Side-chain changes in a minibinder against a Caenorhabditis PDZ domain-containing protein

The starting design was a largely helical minibinder of 63 residues, set against a strand and a helix of its target, a PDZ domain-containing protein from Caenorhabditis. No binding was measured; all structures and outcomes here are computed predictions.

Target sequence: MSAEVCRTDEDKTLAEDDQNDSNSGNMDQRFERITVPIQMIKGKRFGLGIMLVHQRIIVCKVDDESLVSGILKVGDQITQINGDTVTDKEKCRKLLISNLHKKGKADVSLIRPKTNDAICTIMEEIQLNKKPSIMKEDLKK

Starting design: NKSFKKYSKKELKKLVKKYPRLIMDKLGLYDYNYEKESDEERQKFFMSFPEEELNDIINYALQ

Binder residues Leu27 to Tyr32 ran alongside target Phe46 to Ile50, joined by backbone hydrogen bonds, with binder Leu29 tucked among target Phe46, Leu48, Arg93, Leu96 and Ile97. Binder Phe45, Phe49, Ile57 and Tyr60 lay along the target helix, which is rich in lysine and also carries Arg93.

The first variant changed binder Lys26 to Asn, and predicted binding was preserved. Both side chains only grazed target Arg45 from the binder's second helix, so there was probably little to gain or lose. Lys26 stayed.

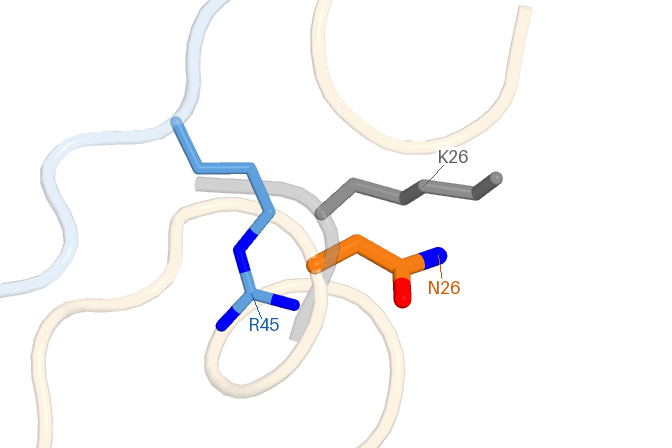
Binder Lys26 to Asn near target Arg45, with the old side chain gray, the new one orange and target residues blue. Each close-up shows one of several predicted models, with close polar atoms joined by dashes; a bond that most other predictions lack is treated as absent in the text.

The variant with binder Tyr32 changed to Asp roughly matched the starting design in modelled binding. This loop residue kept its backbone hydrogen bond to target Ile50 and its contact with Met51, while trading packing against target Lys130 for a salt bridge to Lys89. The exchange seemed to be an even one and was not adopted.

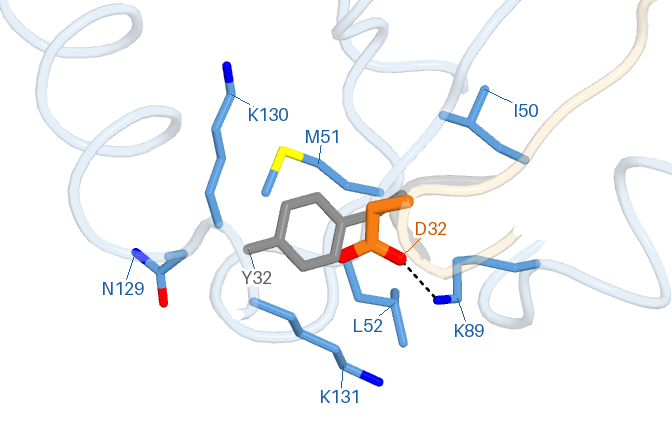
Binder Tyr32 to Asp among target Ile50, Met51, Lys89 and Lys130.

After binder Phe45 was changed to Ala, predicted binding fell. The ring had reached from the third helix to target Glu90, Arg93, Lys94 and Ile97, whereas the alanine variant could not be placed reliably. A methyl group was probably too small to cover that surface, and Phe45 was kept.

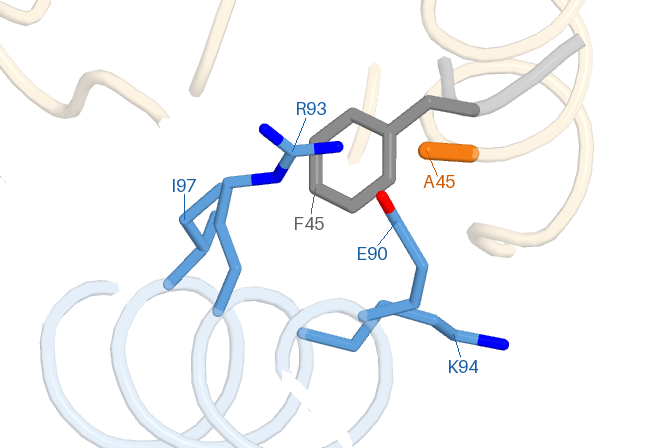
Binder Phe45 to Ala beside target Glu90, Arg93, Lys94 and Ile97.

Changing binder Tyr30 to Phe left computed binding about the same. Removing the hydroxyl cost this strand residue its hydrogen bond to target Arg45, but its backbone still paired with target Leu48 and Ile50. New contacts, binder Tyr32 with target Lys61 and binder Asn33 with target Lys89, may have compensated. Tyr30 remained.

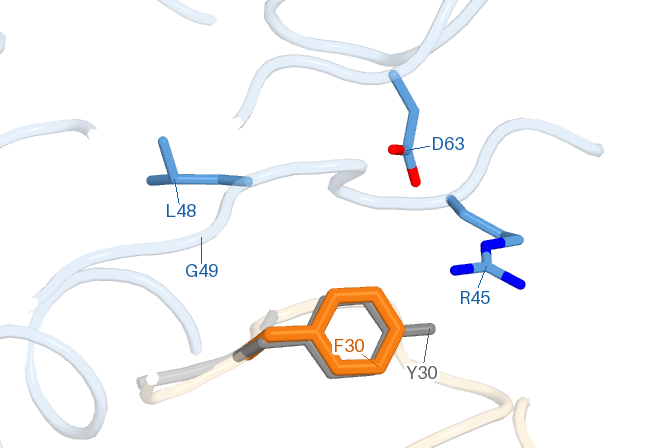
Binder Tyr30 to Phe near target Arg45, Leu48, Gly49 and Asp63.

The binder Asp25 to Asn variant was predicted to bind about as well as the starting design and was set aside. Either residue reached target Arg45 from the second helix through a backbone hydrogen bond, which may explain why the charge mattered little.

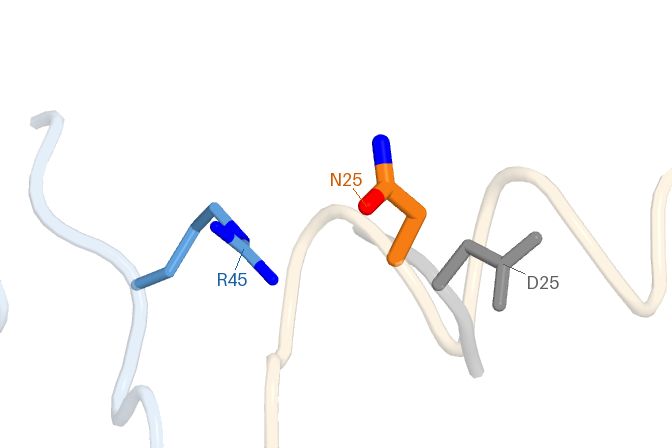
Binder Asp25 to Asn beside target Arg45.

With binder Asp31 changed to Leu, predicted binding improved. The aspartate, on the binder's strand, had touched target Lys89 and formed a salt bridge with Arg93. Leucine instead nestled against target Ile50, Lys89, Glu90 and Arg93, while binder Phe45 lost touch with target Glu90. Long charged side chains have hydrocarbon stems, and burying these along with the isoleucine plausibly outweighed the salt bridge. This became the best design so far.

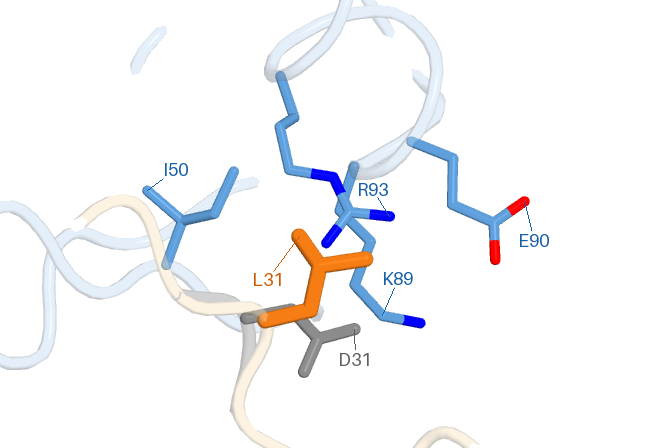
Binder Asp31 to Leu among target Ile50, Lys89, Glu90 and Arg93.

Changing binder Leu27 to Glu greatly weakened modelled binding. The leucine, at the end of the second helix, had made a backbone hydrogen bond with target Phe46; with glutamate, no dependable arrangement emerged. A charge may be hard to accommodate so near the nonpolar part of the interface. The change was dropped.

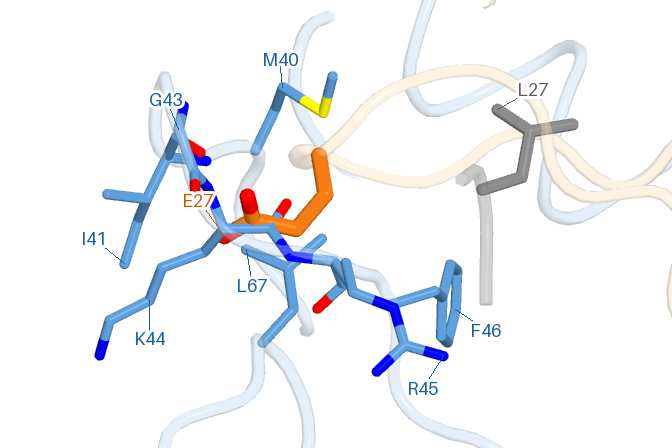
Binder Leu27 to Glu, overlaid on the earlier design's pose, near target Met40, Ile41, Arg45 and Phe46.

The binder Leu27 to Asp variant fell far short of the best design so far in predicted binding. The shorter acid also left the binder's placement uncertain. Although leucine's evident contact was through its backbone, both results suggested that its nonpolar side chain mattered, perhaps in supporting the helix. Leu27 stayed.

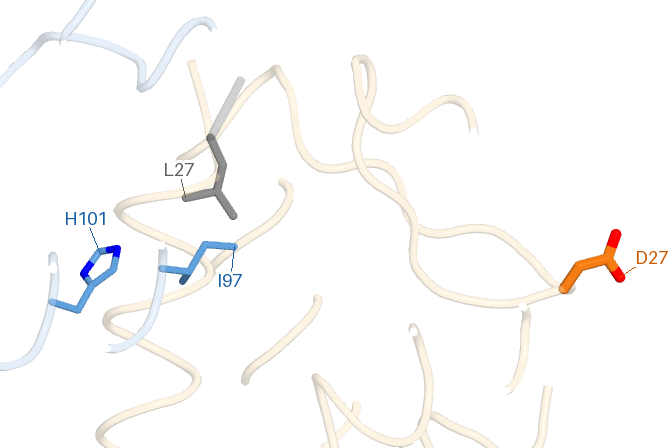
Binder Leu27 to Asp, overlaid on the earlier design's pose, near target Ile97 and His101.

After binder Ser48 was changed to Trp, computed binding dropped sharply. Serine, in the third helix, had hydrogen-bonded to target Lys94 through both backbone and side chain, while tryptophan merely leaned against it. Bulk was apparently a poor substitute for that polar fit, so Ser48 was retained.

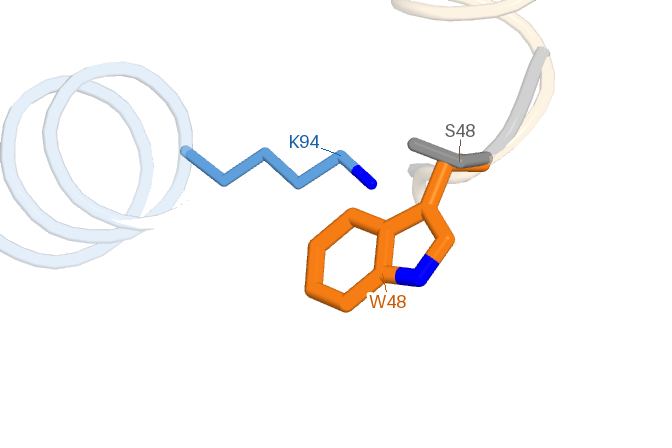
Binder Ser48 to Trp beside target Lys94.

Changing binder Glu37 to Leu made predicted binding much weaker. This loop glutamate had formed a salt bridge with target Arg93, despite lying near the like charge of target Glu90. The leucine variant had no trustworthy pose and was discarded. With binder Asp31 already gone, the bridge may have been especially valuable for balancing the arginine's charge.

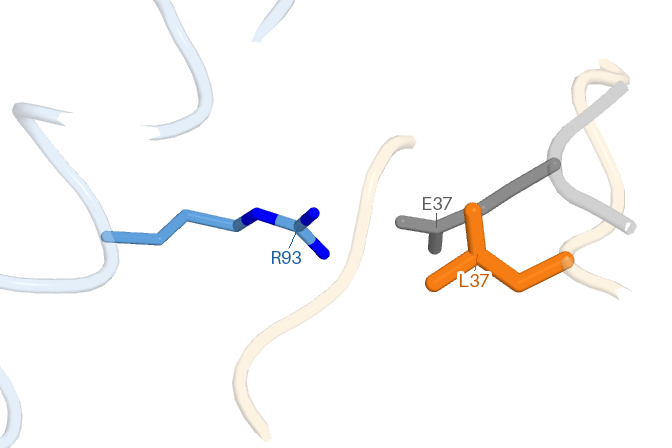
Binder Glu37 to Leu beside target Arg93.

The binder Gly28 to Leu variant underperformed the best design so far in modelled binding. Sitting just before the binder's strand, leucine kept the backbone hydrogen bonds to target Gly47 and Leu48 and pressed against Arg45. Binder Tyr32 gained contact with target Ile134, but binder Asp25 and Tyr30 lost their hydrogen bonds to target Arg45, suggesting that the added bulk displaced the arginine. Gly28 stayed.

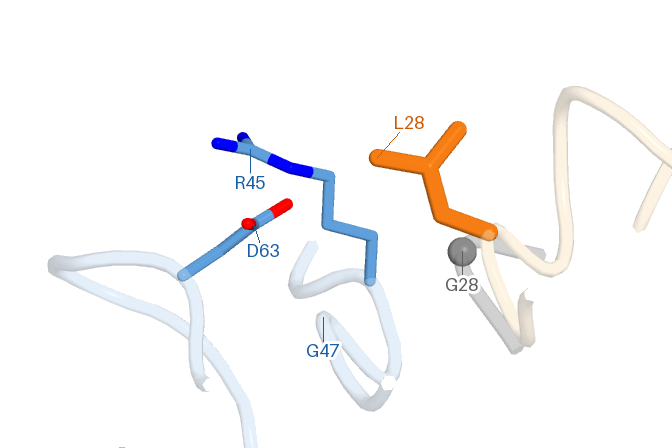
Binder Gly28 to Leu near target Arg45, Gly47 and Asp63.

With binder Asn33 changed to Asp, predicted binding was essentially unchanged. A glancing contact between this loop position and target Lys89 became a salt bridge, but such pairs often yield little when water competes for both charges. The change was not kept.

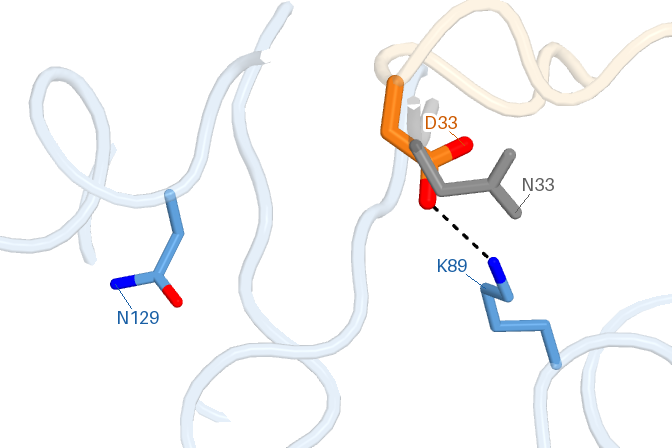
Binder Asn33 to Asp near target Lys89 and Asn129.

Changing binder Phe45 to Trp weakened computed binding. The larger ring still met target Arg93 and Lys94 and added a hydrogen bond to the backbone of Glu90, but lost target Ile97. Together with the alanine result, this suggested a site that rewards a particular size and shape. Phenylalanine remained.

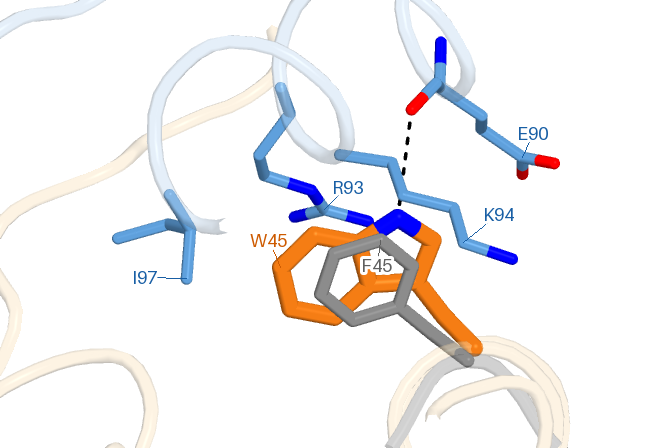
Binder Phe45 to Trp beside target Glu90, Arg93, Lys94 and Ile97.

The binder Gly28 to Ile variant trailed the best design so far in predicted binding. Isoleucine rested on target Arg45, but the backbone bonds to target Gly47 and Leu48 disappeared, as did the bond from binder Tyr30 to that arginine. Like leucine, it probably crowded a close approach that glycine allows, and glycine was kept.

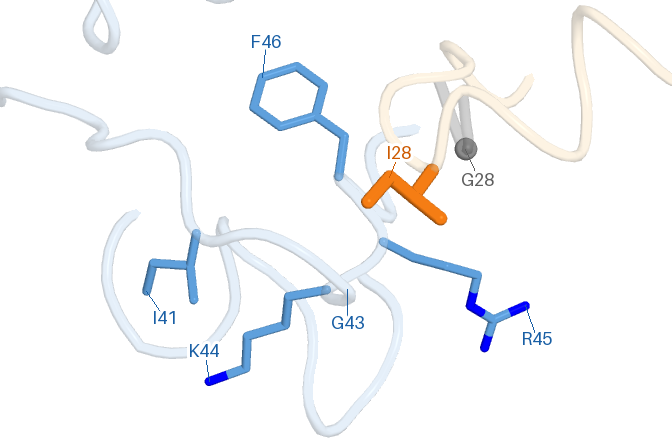
Binder Gly28 to Ile near target Lys44, Arg45 and Phe46, with the old binder overlaid on the new pose.

When binder Tyr32 was changed to Asp, now alongside Leu31, modelled binding improved. Tyrosine had contacted target Gly49, Met51, Cys60, Lys61 and Lys130. Aspartate kept Met51 and the backbone bond to target Ile50 and formed a salt bridge with target Lys89, while binder Glu37 no longer sat close to target Glu90. The same change had been neutral beside binder Asp31, perhaps because adjacent acids repelled each other or competed for the lysine. This became the best design so far.

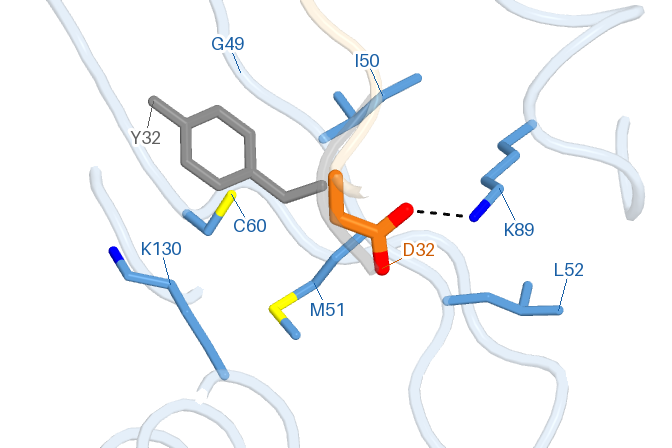
Binder Tyr32 to Asp among target Gly49, Ile50, Met51, Cys60, Lys89 and Lys130.

Changing binder Asn33 to Gln severely weakened predicted binding. Asparagine had only brushed target Lys89 and Glu90, and glutamine found no lasting partner. The binder shifted, its Leu29 losing target Arg93 and Leu96 and its Leu31 losing target Ile50. Those losses could account for the decline, though the contacts did not explain why an extra methylene moved the binder. Asn33 stayed.

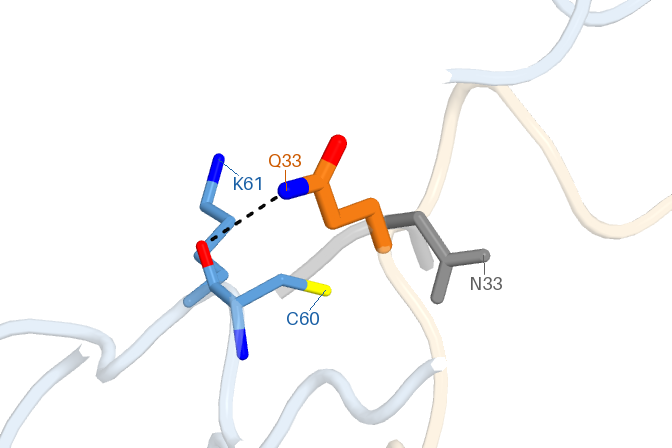
Binder Asn33 to Gln near target Cys60 and Lys61, with the old binder overlaid on the new pose.

The binder Phe49 to Tyr variant was predicted to bind far less well than the best design so far. This loop ring had lain against target Lys94, Ile97 and Ser98. Tyrosine added a hydrogen bond to the Lys94 backbone but lost Ser98, and binder Asp32 lost target Met51. The hydroxyl may have disturbed a snug fit, although these modest differences hardly explained so large a drop. Phe49 was retained.

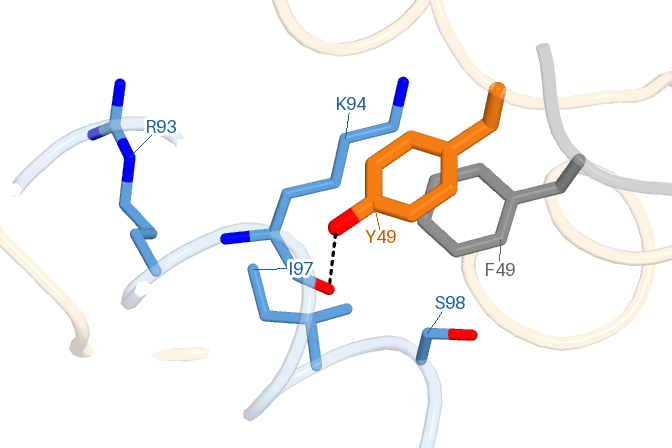
Binder Phe49 to Tyr beside target Arg93, Lys94, Ile97 and Ser98.

After binder Glu53 was changed to Asp, computed binding declined. From the fourth helix, glutamate had touched target Lys102 and hydrogen-bonded to Ser98. Aspartate formed a salt bridge with the lysine but lost the serine, probably for lack of reach. Glu53 stayed.

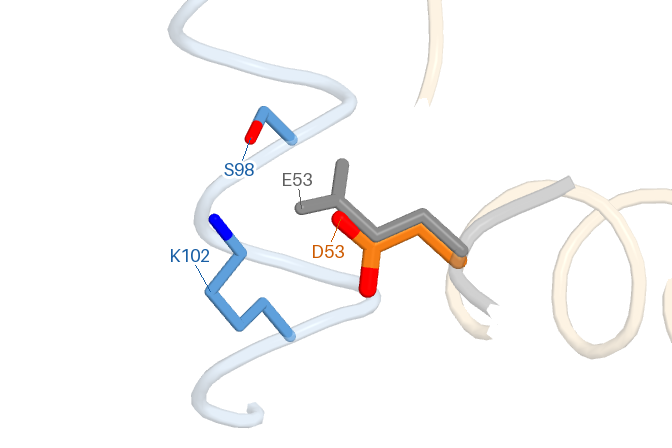
Binder Glu53 to Asp near target Ser98 and Lys102.

Changing binder Asp56 to Leu strengthened predicted binding. Both residues rested against target His101 from the fourth helix, but with leucine there, binder Leu27 also reached target Ile97. Leucine is easier to bury against a ring and favors helices more than aspartate does, and either property may have helped. The change was kept.

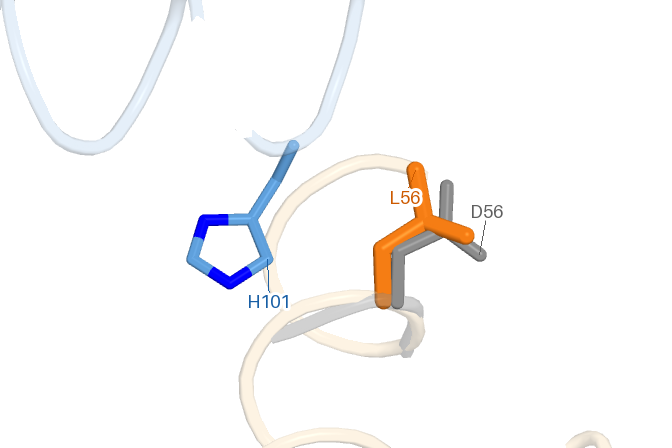
Binder Asp56 to Leu beside target His101.

The best design overall combined Asp31 to Leu, Tyr32 to Asp and Asp56 to Leu. It was predicted to bind far better than the starting design, with a confidently modelled interface.

Final design: NKSFKKYSKKELKKLVKKYPRLIMDKLGLYLDNYEKESDEERQKFFMSFPEEELNLIINYALQ

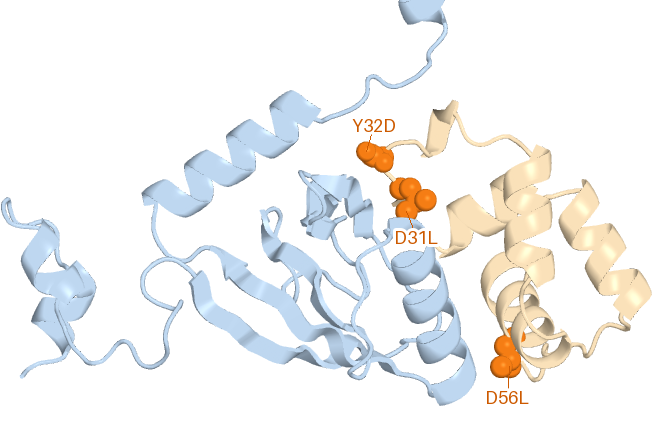
The whole final complex, with the target pale blue, the binder pale orange and side chains that differ from the start as orange spheres.

For this target, the predictions favored a binder that pairs its backbone with target Phe46 to Ile50, keeps glycine at binder position 28, and covers the neighboring helix with well-fitted nonpolar groups. Binder leucines 27, 29 and 31 and phenylalanines 45 and 49 supplied that cover, with Leu56, Ile57 and Tyr60 gathered around target His101. The favored polar partners were specific: binder Asp32 for target Lys89 once Leu31 was present, binder Glu37 for target Arg93, binder Ser48 for target Lys94, and binder Glu53 for target Ser98 and Lys102.

On the binder, the predictions argued against acids at 27, bulky side chains at 28 or 48, glutamine at 33, leucine at 37, a much smaller or larger residue at 45, a ring hydroxyl at 49 and a shorter acid at 53. A new hydrogen bond or salt bridge did not by itself ensure better predicted binding; its worth seemed to depend on its neighbors and on the contacts given up for it.